The target is an RNA methyltransferase from the FCB group.

Target sequence: MYDNLFLGLVHHPVYNKNKEIVTTSLTNLDIHDIARTCKTYGIRNYFIINPENAQKDIFNRLKNFWRTGPGKQYNVDRFDAFKLIEFVPDIESAKKWIKERYSQDPILITTSARLVAGSVSYKEMRKIINRSFPKLILFGTGYGMSEELINTSNFHVLRIEGTGPYNHLSVRSAIAITLDRLIGDYE

Starting minibinder sequence: MSKEEKIQEKLEDLEFILNVVDKFQEEVKNSSDKEEKRVLKKKIRTLLIEADEIKKKIEKLMKQ

This is the structural model for those sequences.
């Protein structure tokens, strides 16, 4: 259990296919599967980072359905995973949430499918996540987080390598692989 | 956790951050790629800001 490791799913600022900065929409899979993965690996909180009020309203309706309505009766595990989720409009709000509770700005860690100068290996990233300061690791939706966000983070995780030129893992897969490499217990 | 243990833990975090800054500074020195240098210098700047924040927290704890 990591009481000072946080994960953020970034809906803005991210790229679309044409390298334009956009906001992406929240999906049911991103809510439930990522929350279950976070709970499995002991992530303290999972931030959904989306500036759109309509998306916040959708999230709140789902949360209420699973917390108090008939949804709770059908899947207790989904309700437990919802307890991890904090919906915030931007990355600064997530950082403020953490600072208010830990009295320290989090170390900001970004990920991407790109080669980025100053990227750190998983071996080195394990050392970072085991420090006492709070950490917020960000994953981008769409075609990835903006270059400016990545370049101004404190650390960037070395990209996941495939066997060929295809490098388009879904964000859910990238999260699962990354968390397992950082936290998972392998023989 | 005692006040002294909190201070020691933050001192170790500060040392860790500063060692990473030193590593990135060496990479800047050894790089011939202008864009790589630019990105590394930005990351150094952000890490120094975090180090200063940790230093201020240590000072606050010492004053109690």
């Amino acid at each position: 259990m990591y009481d000072n490791l946080f994960l953020g799913l970034v809906h803005h600022p991210v790229y679309n296919k044409n390298k334009e900065i956009v906001t992406t929409s929240l999906t049911n899979l991103d809510i439930h599967d990522i929350a279950r993965t976070c709970k499995t690996y002991g992530i303290r909180n999972y931030f959904i980072i989306n500036p759109e009020n309509a998306q916040k309203d959708i999230f709140n309706r789902l949360k209420n359905f699973w917390r108090t309505g008939p949804g709770k009766q059908y899947n207790v595990d989904r309700f437990d995973a919802f307890k991890l989720i904090e919906f915030v409009p931007d990355i600064e709000s997530a950082k403020k949430w953490i600072k208010e509770r830990y009295s320290q700005d989090p170390i900001l860690i970004t990920t991407s499918a790109r080669l980025v100068a100053g990227s750190v290996s998983y071996k080195e990233m394990r050392k970072i996540i085991n420090r006492s300061f709070p950490k917020l690791i960000l994953f981008g939706t769409g075609y990835g987080m903006s270059e400016e966000l990545i370049n101004t983070s404190n650390f960037h995780v070395l990209r996941i390598e495939g066997t060929g030129p295809y490098n388009h893992l879904s964000v859910r897969s990238a999260i699962a692989i990354t968390l397992d490499r950082l936290i998972g217990d392998y023989e | 956790m005692s006040k002294e243990e909190k201070i020691q833990e933050k001192l170790e975090d500060l040392e860790f951050i500063l060692n990473v800054v030193d590593k990135f500074q060496e990479e800047v020195k050894n790089s011939s790629d202008k864009e790589e240098k630019r990105v590394l210098k930005k990351k150094i700047r952000t890490l120094l800001i975090e180090a200063d924040e940790i230093k201020k927290k240590i000072e606050k704890l010492m004053k109690q």

Every structure and every effect on binding described here comes from computation, with no experiment behind it.

What happens when E35K and L47N enter the binder's second helix?

Prediction: The pair is predicted to stabilize the complex. Glu35 has no lasting contact with the target, whereas Lys35 forms a salt bridge with its Glu147. Leu47 rests against the target's Asn154 and Phe155, while Asn47 hydrogen-bonds to both the backbone and side chain of Asn154. The binder's Thr46 shifts its own hydrogen bonding from there to the target's Thr152. Either new polar pairing could explain the gain, and this variant becomes the working design.

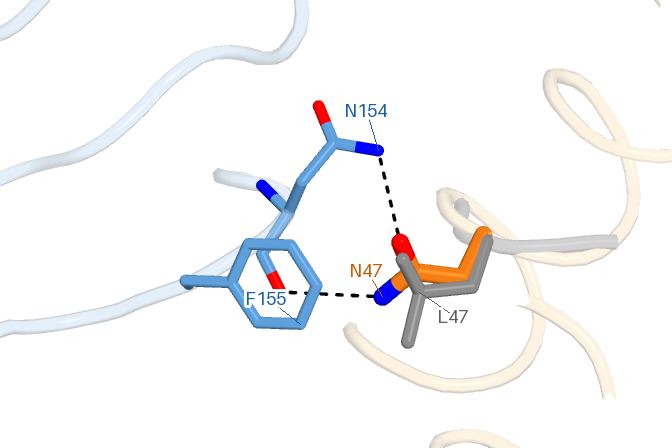
L47N beside the target's Asn154 and Phe155, with the old side chain in gray, the new one in orange and target residues in blue. Only one of the repeated predictions is pictured each time, with dashes for its possible hydrogen bonds; the text goes by what most predictions agree on, which may be fewer bonds.

How does the first helix take E12D and F16D?

Prediction: A large destabilization is expected. Position 12 only grazes the target's Arg131 either way. Phe16 lies across the target's Lys127, Ile128 and Arg131, but Asp16 reaches only the arginine. It forms a salt bridge there while the binder's Asp13 loses one, so hydrophobic contact seems to be given up for little return.

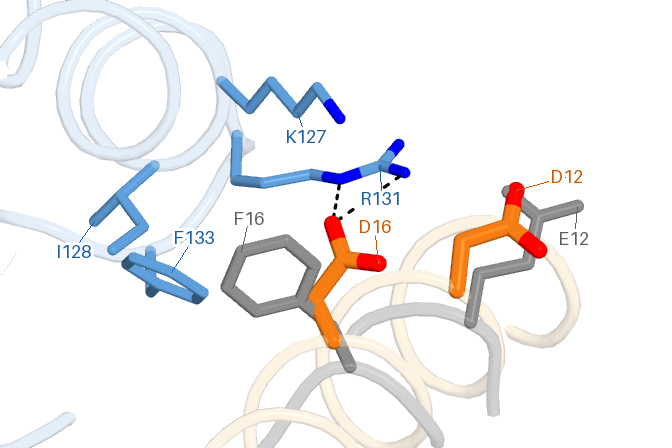
F16D and E12D near the target's Lys127, Ile128 and Arg131.

What about F16Y together with V39P?

Prediction: These changes are predicted to destabilize the complex. Tyr16 hydrogen-bonds to the target's Glu124 and keeps Ile128 and Arg131, but lets go of Lys127. Pro39 retains valine's contact with the target's Asn151 and loses Ala117. Proline can also strain a helix, so the tyrosine may not be at fault.

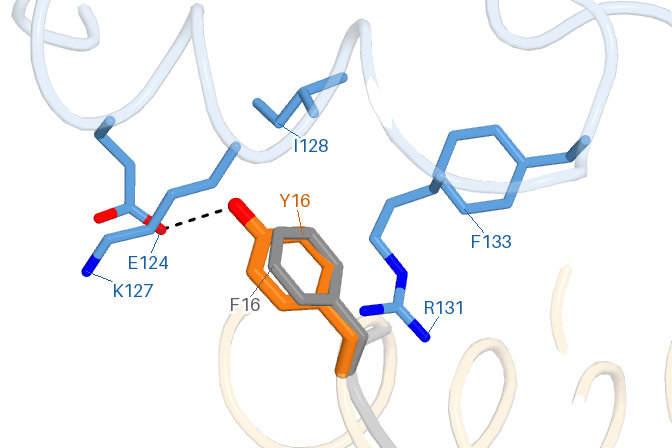
F16Y among the target's Glu124, Lys127, Ile128 and Arg131.

What do E12Q and D13G do?

Prediction: The complex is predicted to be strongly destabilized, and the binder cannot be placed reliably. Glu12 hardly meets the target, but Asp13 makes a salt bridge with its Arg131, hydrogen-bonds to Ser132 and touches Phe133. Glycine has no side chain for those jobs and favors helices poorly, making it the likelier cause.

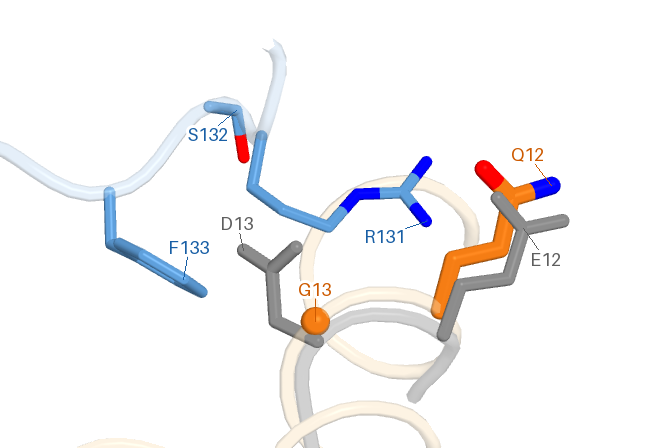
D13G and E12Q by the target's Arg131, Ser132 and Phe133.

How do E9L, F16A and E27T fare as a set?

Prediction: Together they destabilize the modelled complex. Leu9 keeps glutamate's contact with the target's Ser132 and adds Tyr2, while Thr27 gives up a marginal touch on Gly118. Ala16 holds only Arg131 of the residues the phenylalanine covers, and the binder's Val39 and Leu40 slip off the target's Ala117. Losing the ring plausibly costs more than the leucine adds.

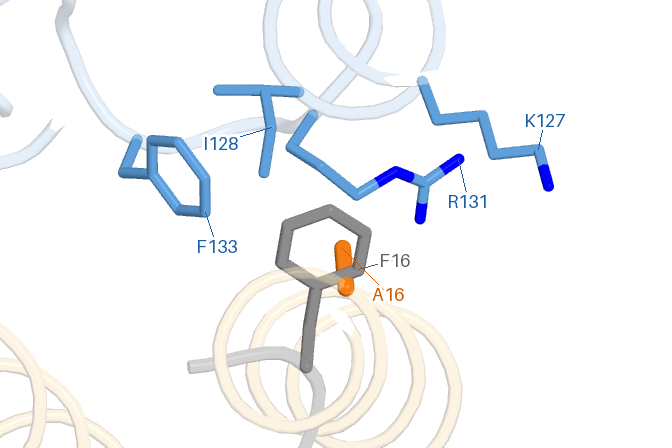
F16A opposite the target's Lys127, Ile128 and Arg131.

What follows from F24S, K43T and E53R?

Prediction: The computed result is a severe destabilization, with no trustworthy binding pose. In the working design, Phe24 sits against the target's Gly118 and Phe155, and Lys43 hydrogen-bonds to the backbone of its Ile150 and Ser153. Serine and threonine are probably too short to stand in. Arg53 removes a like-charge pairing with the target's Asp105, but any benefit is hidden.

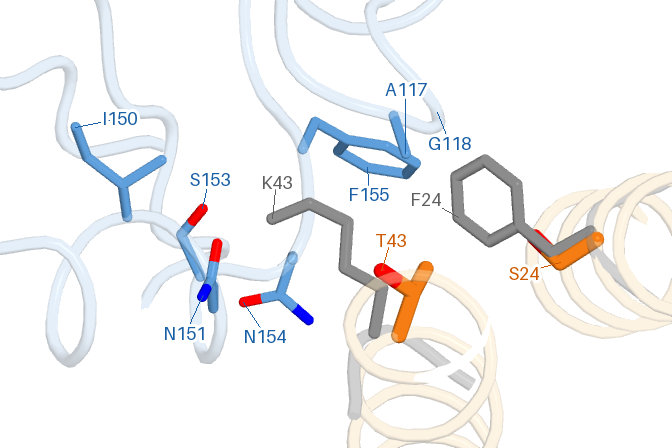
K43T and F24S, laid onto the earlier design's pose, with the target's Gly118, Ile150, Ser153 and Phe155.

Where do E12P and K42R lead?

Prediction: The complex is predicted to be about as stable as before. Pro12, like the glutamate, just brushes the target's Arg131. Arg42 trades lysine's packing on the target's Asn151 for a salt bridge with Glu148. That bridge may add little, or the proline may offset it. Neither change is kept.

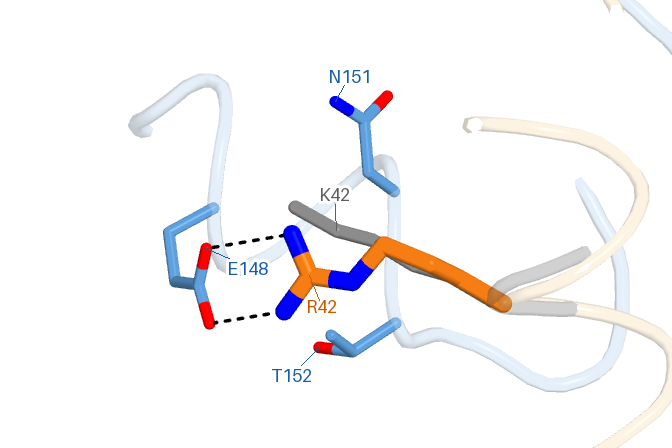
K42R near the target's Glu148 and Asn151.

What is the effect of I17T with K35R?

Prediction: This variant is expected to destabilize the complex sharply. Ile17 packs against the target's Phe133, which the smaller, more polar Thr17 scarcely reaches. Arg35 keeps the positive charge yet loses lysine's salt bridge with the target's Glu147. Both sites give something up, and their shares cannot be separated.

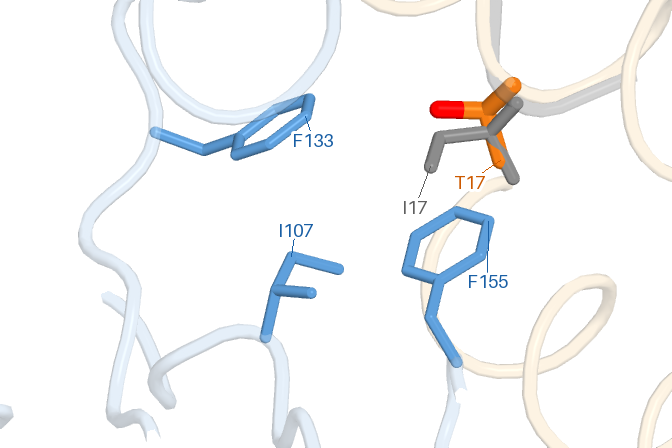
I17T facing the target's Ile107, Phe133 and Phe155.

How does the binder respond to F16H, F24Y and N47Q?

Prediction: A steep loss of stability is predicted, and the pose becomes uncertain. His16 and Tyr24 bring polar groups to places where phenylalanines cover the target's Ile128 and Phe155, respectively. Gln47 lengthens a side chain already hydrogen-bonded to the target's Asn154. Each could disturb a close fit, though there are no dependable new contacts to show which does.

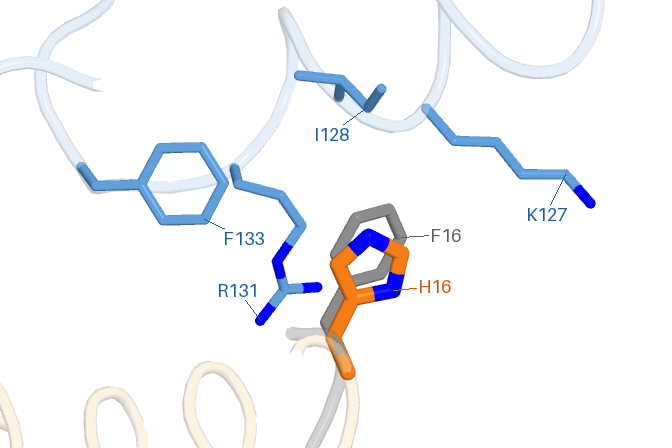
F16H, laid onto the earlier design's pose, beside the target's Lys127, Ile128 and Arg131.

What comes of K23R, T46A and K57I?

Prediction: The trio is predicted to stabilize the complex. Lys23 has no steady partner, but Arg23 reaches the target's Glu124 in a salt bridge. Ala46 gives up threonine's contacts with the target's Thr152 and makes a backbone hydrogen bond with Asn154. Ile57 loses lysine's hydrogen bond to the target's Ser103 but stays against Gln104, which now also bonds to the binder's Lys10. The salt bridge and alanine's preference for helices may both help. All three changes join the working design.

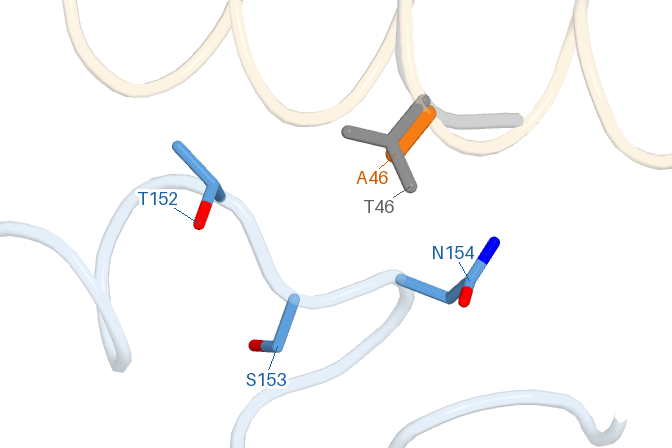
T46A alongside the target's Thr152, Ser153 and Asn154.

What if E9I, K43M and N47Y are combined?

Prediction: They heavily destabilize the modelled complex, leaving the binder's position in doubt. Ile9 replaces a glutamate resting on the target's Ser132. Met43 has nearly lysine's length but cannot donate its hydrogen bonds to the target's Ile150 and Ser153, and Tyr47 puts a bulky ring where a small amide pairs with Asn154. Disruption of this polar network is a reasonable explanation.

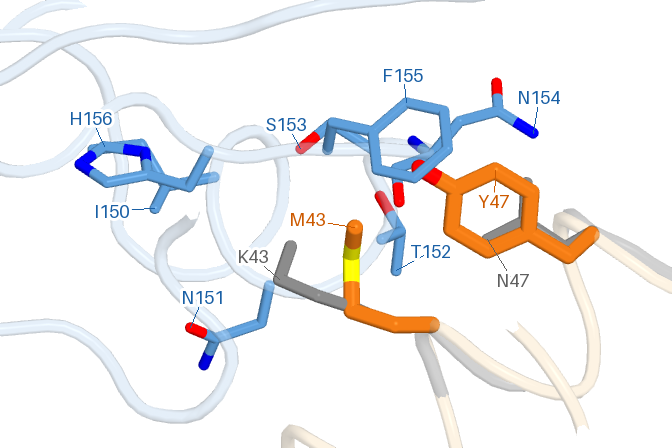
K43M and N47Y, laid onto the earlier design's pose, along the target's Ile150 to His156.

How do E12D and D13I play out?

Prediction: The complex is expected to be much less stable, and no credible pose emerges. Glu12 now meets the target's Arg131 through a backbone hydrogen bond, which aspartate could in principle keep. Ile13 cannot reproduce Asp13's salt bridge with that arginine or its side-chain hydrogen bonding to the target's Ser132. Alongside the glycine variant, this suggests that position 13 needs its carboxylate, although position 12 changes in both cases.

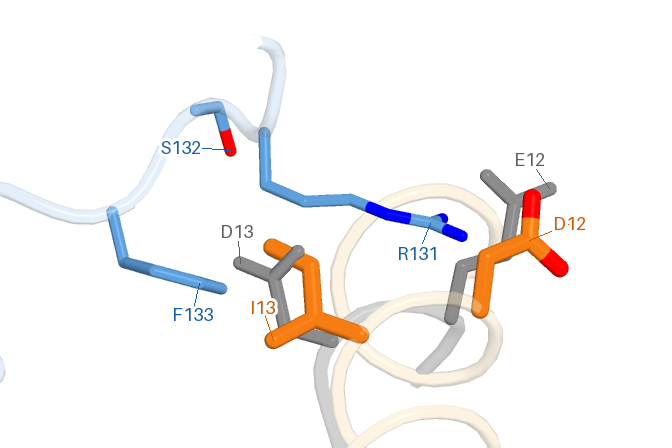
D13I and E12D next to the target's Arg131, Ser132 and Phe133.

What do V20F and E50S bring?

Prediction: Stabilization is the computed outcome. Val20 touches only the target's Phe155, while Phe20 also reaches Val120 and Ile128, and the binder's Ile17 gains contact with Phe155. Ser50 exchanges glutamate's contacts with the target's Gln104 and Ile107 for a hydrogen bond to Asn154. Fuller hydrophobic packing and a short polar link could each contribute. Both are carried into the working design.

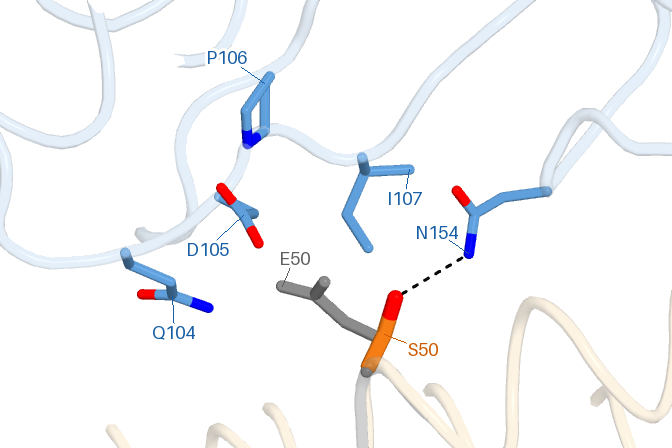
E50S among the target's Gln104, Ile107 and Asn154.

What happens with I17V, E27Q and E36Q?

Prediction: Stability is predicted to stay essentially level, so the working design stands. Gln27 still skims the target's Gly118 and Gln36 still lies on Ala117, suggesting that neither contact needs a charge. Val17 loses the target's Phe155 and nearly loses Phe133. The contacts do not explain why this is tolerated, though valine remains hydrophobic and the nearby Phe20 may compensate.

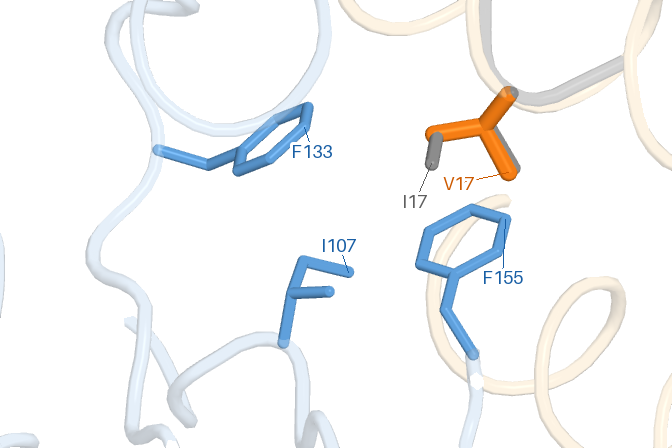
I17V near the target's Phe133 and Phe155.

How does the pairing of E9S and L40S turn out?

Prediction: It is predicted to destabilize the complex and is set aside. Ser9 turns a packing contact with the target's Ser132 into a hydrogen bond, while Ser40 loses leucine's hold on Ala117. The lost nonpolar contact may outweigh the new bond.

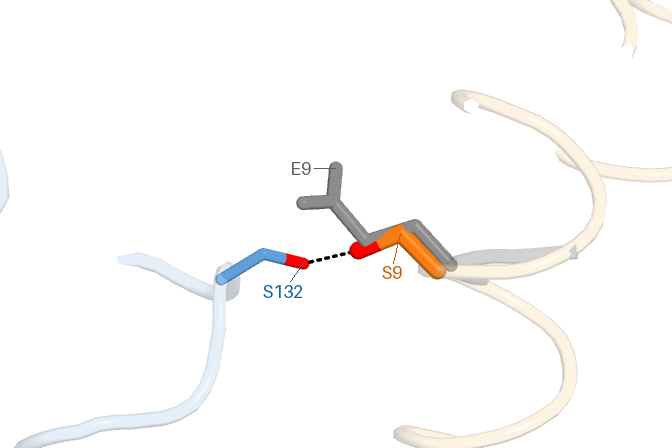
E9S beside the target's Ser132.

The best design overall carries V20F, K23R, E35K, T46A, L47N, E50S and K57I. It is predicted to form a far more stable complex than the starting binder, and its interface is modelled with confidence.

Best design: MSKEEKIQEKLEDLEFILNFVDRFQEEVKNSSDKKEKRVLKKKIRANLISADEIKKIIEKLMKQ

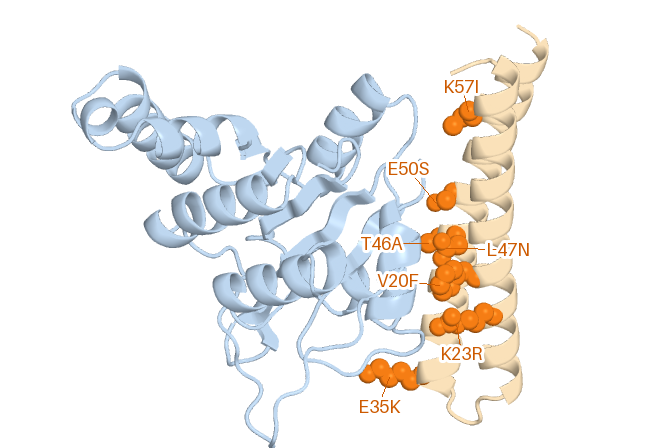
The whole final complex, with the target in pale blue, the binder in pale orange and side chains that differ from the start as orange spheres.

Because the changes come in groups, what this target wants at any one position is an inference. On the binder's first helix, the predictions favor phenylalanines at 16, 20 and 24 and a hydrophobic residue at 17, covering the target's Val120, Ile128, Phe133 and Phe155. Beside them, Asp13 supplies a carboxylate for the target's Arg131 and Ser132, and Arg23 a positive charge for Glu124.

On the second helix, they favor Lys43 as a donor to the target's backbone at Ile150 and Ser153, with compact Ala46, Asn47 and Ser50 around its Asn154. Lys35 pairs with the target's Glu147, and nonpolar Val39 and Leu40 cover Ala117. The binder's positions 27, 36 and 42 look more forgiving.

The predictions argue against shrinking the phenylalanines or making them polar, replacing Asp13 or Lys43, and enlarging Asn47. A new salt bridge or hydrogen bond is least promising when it costs existing hydrophobic packing.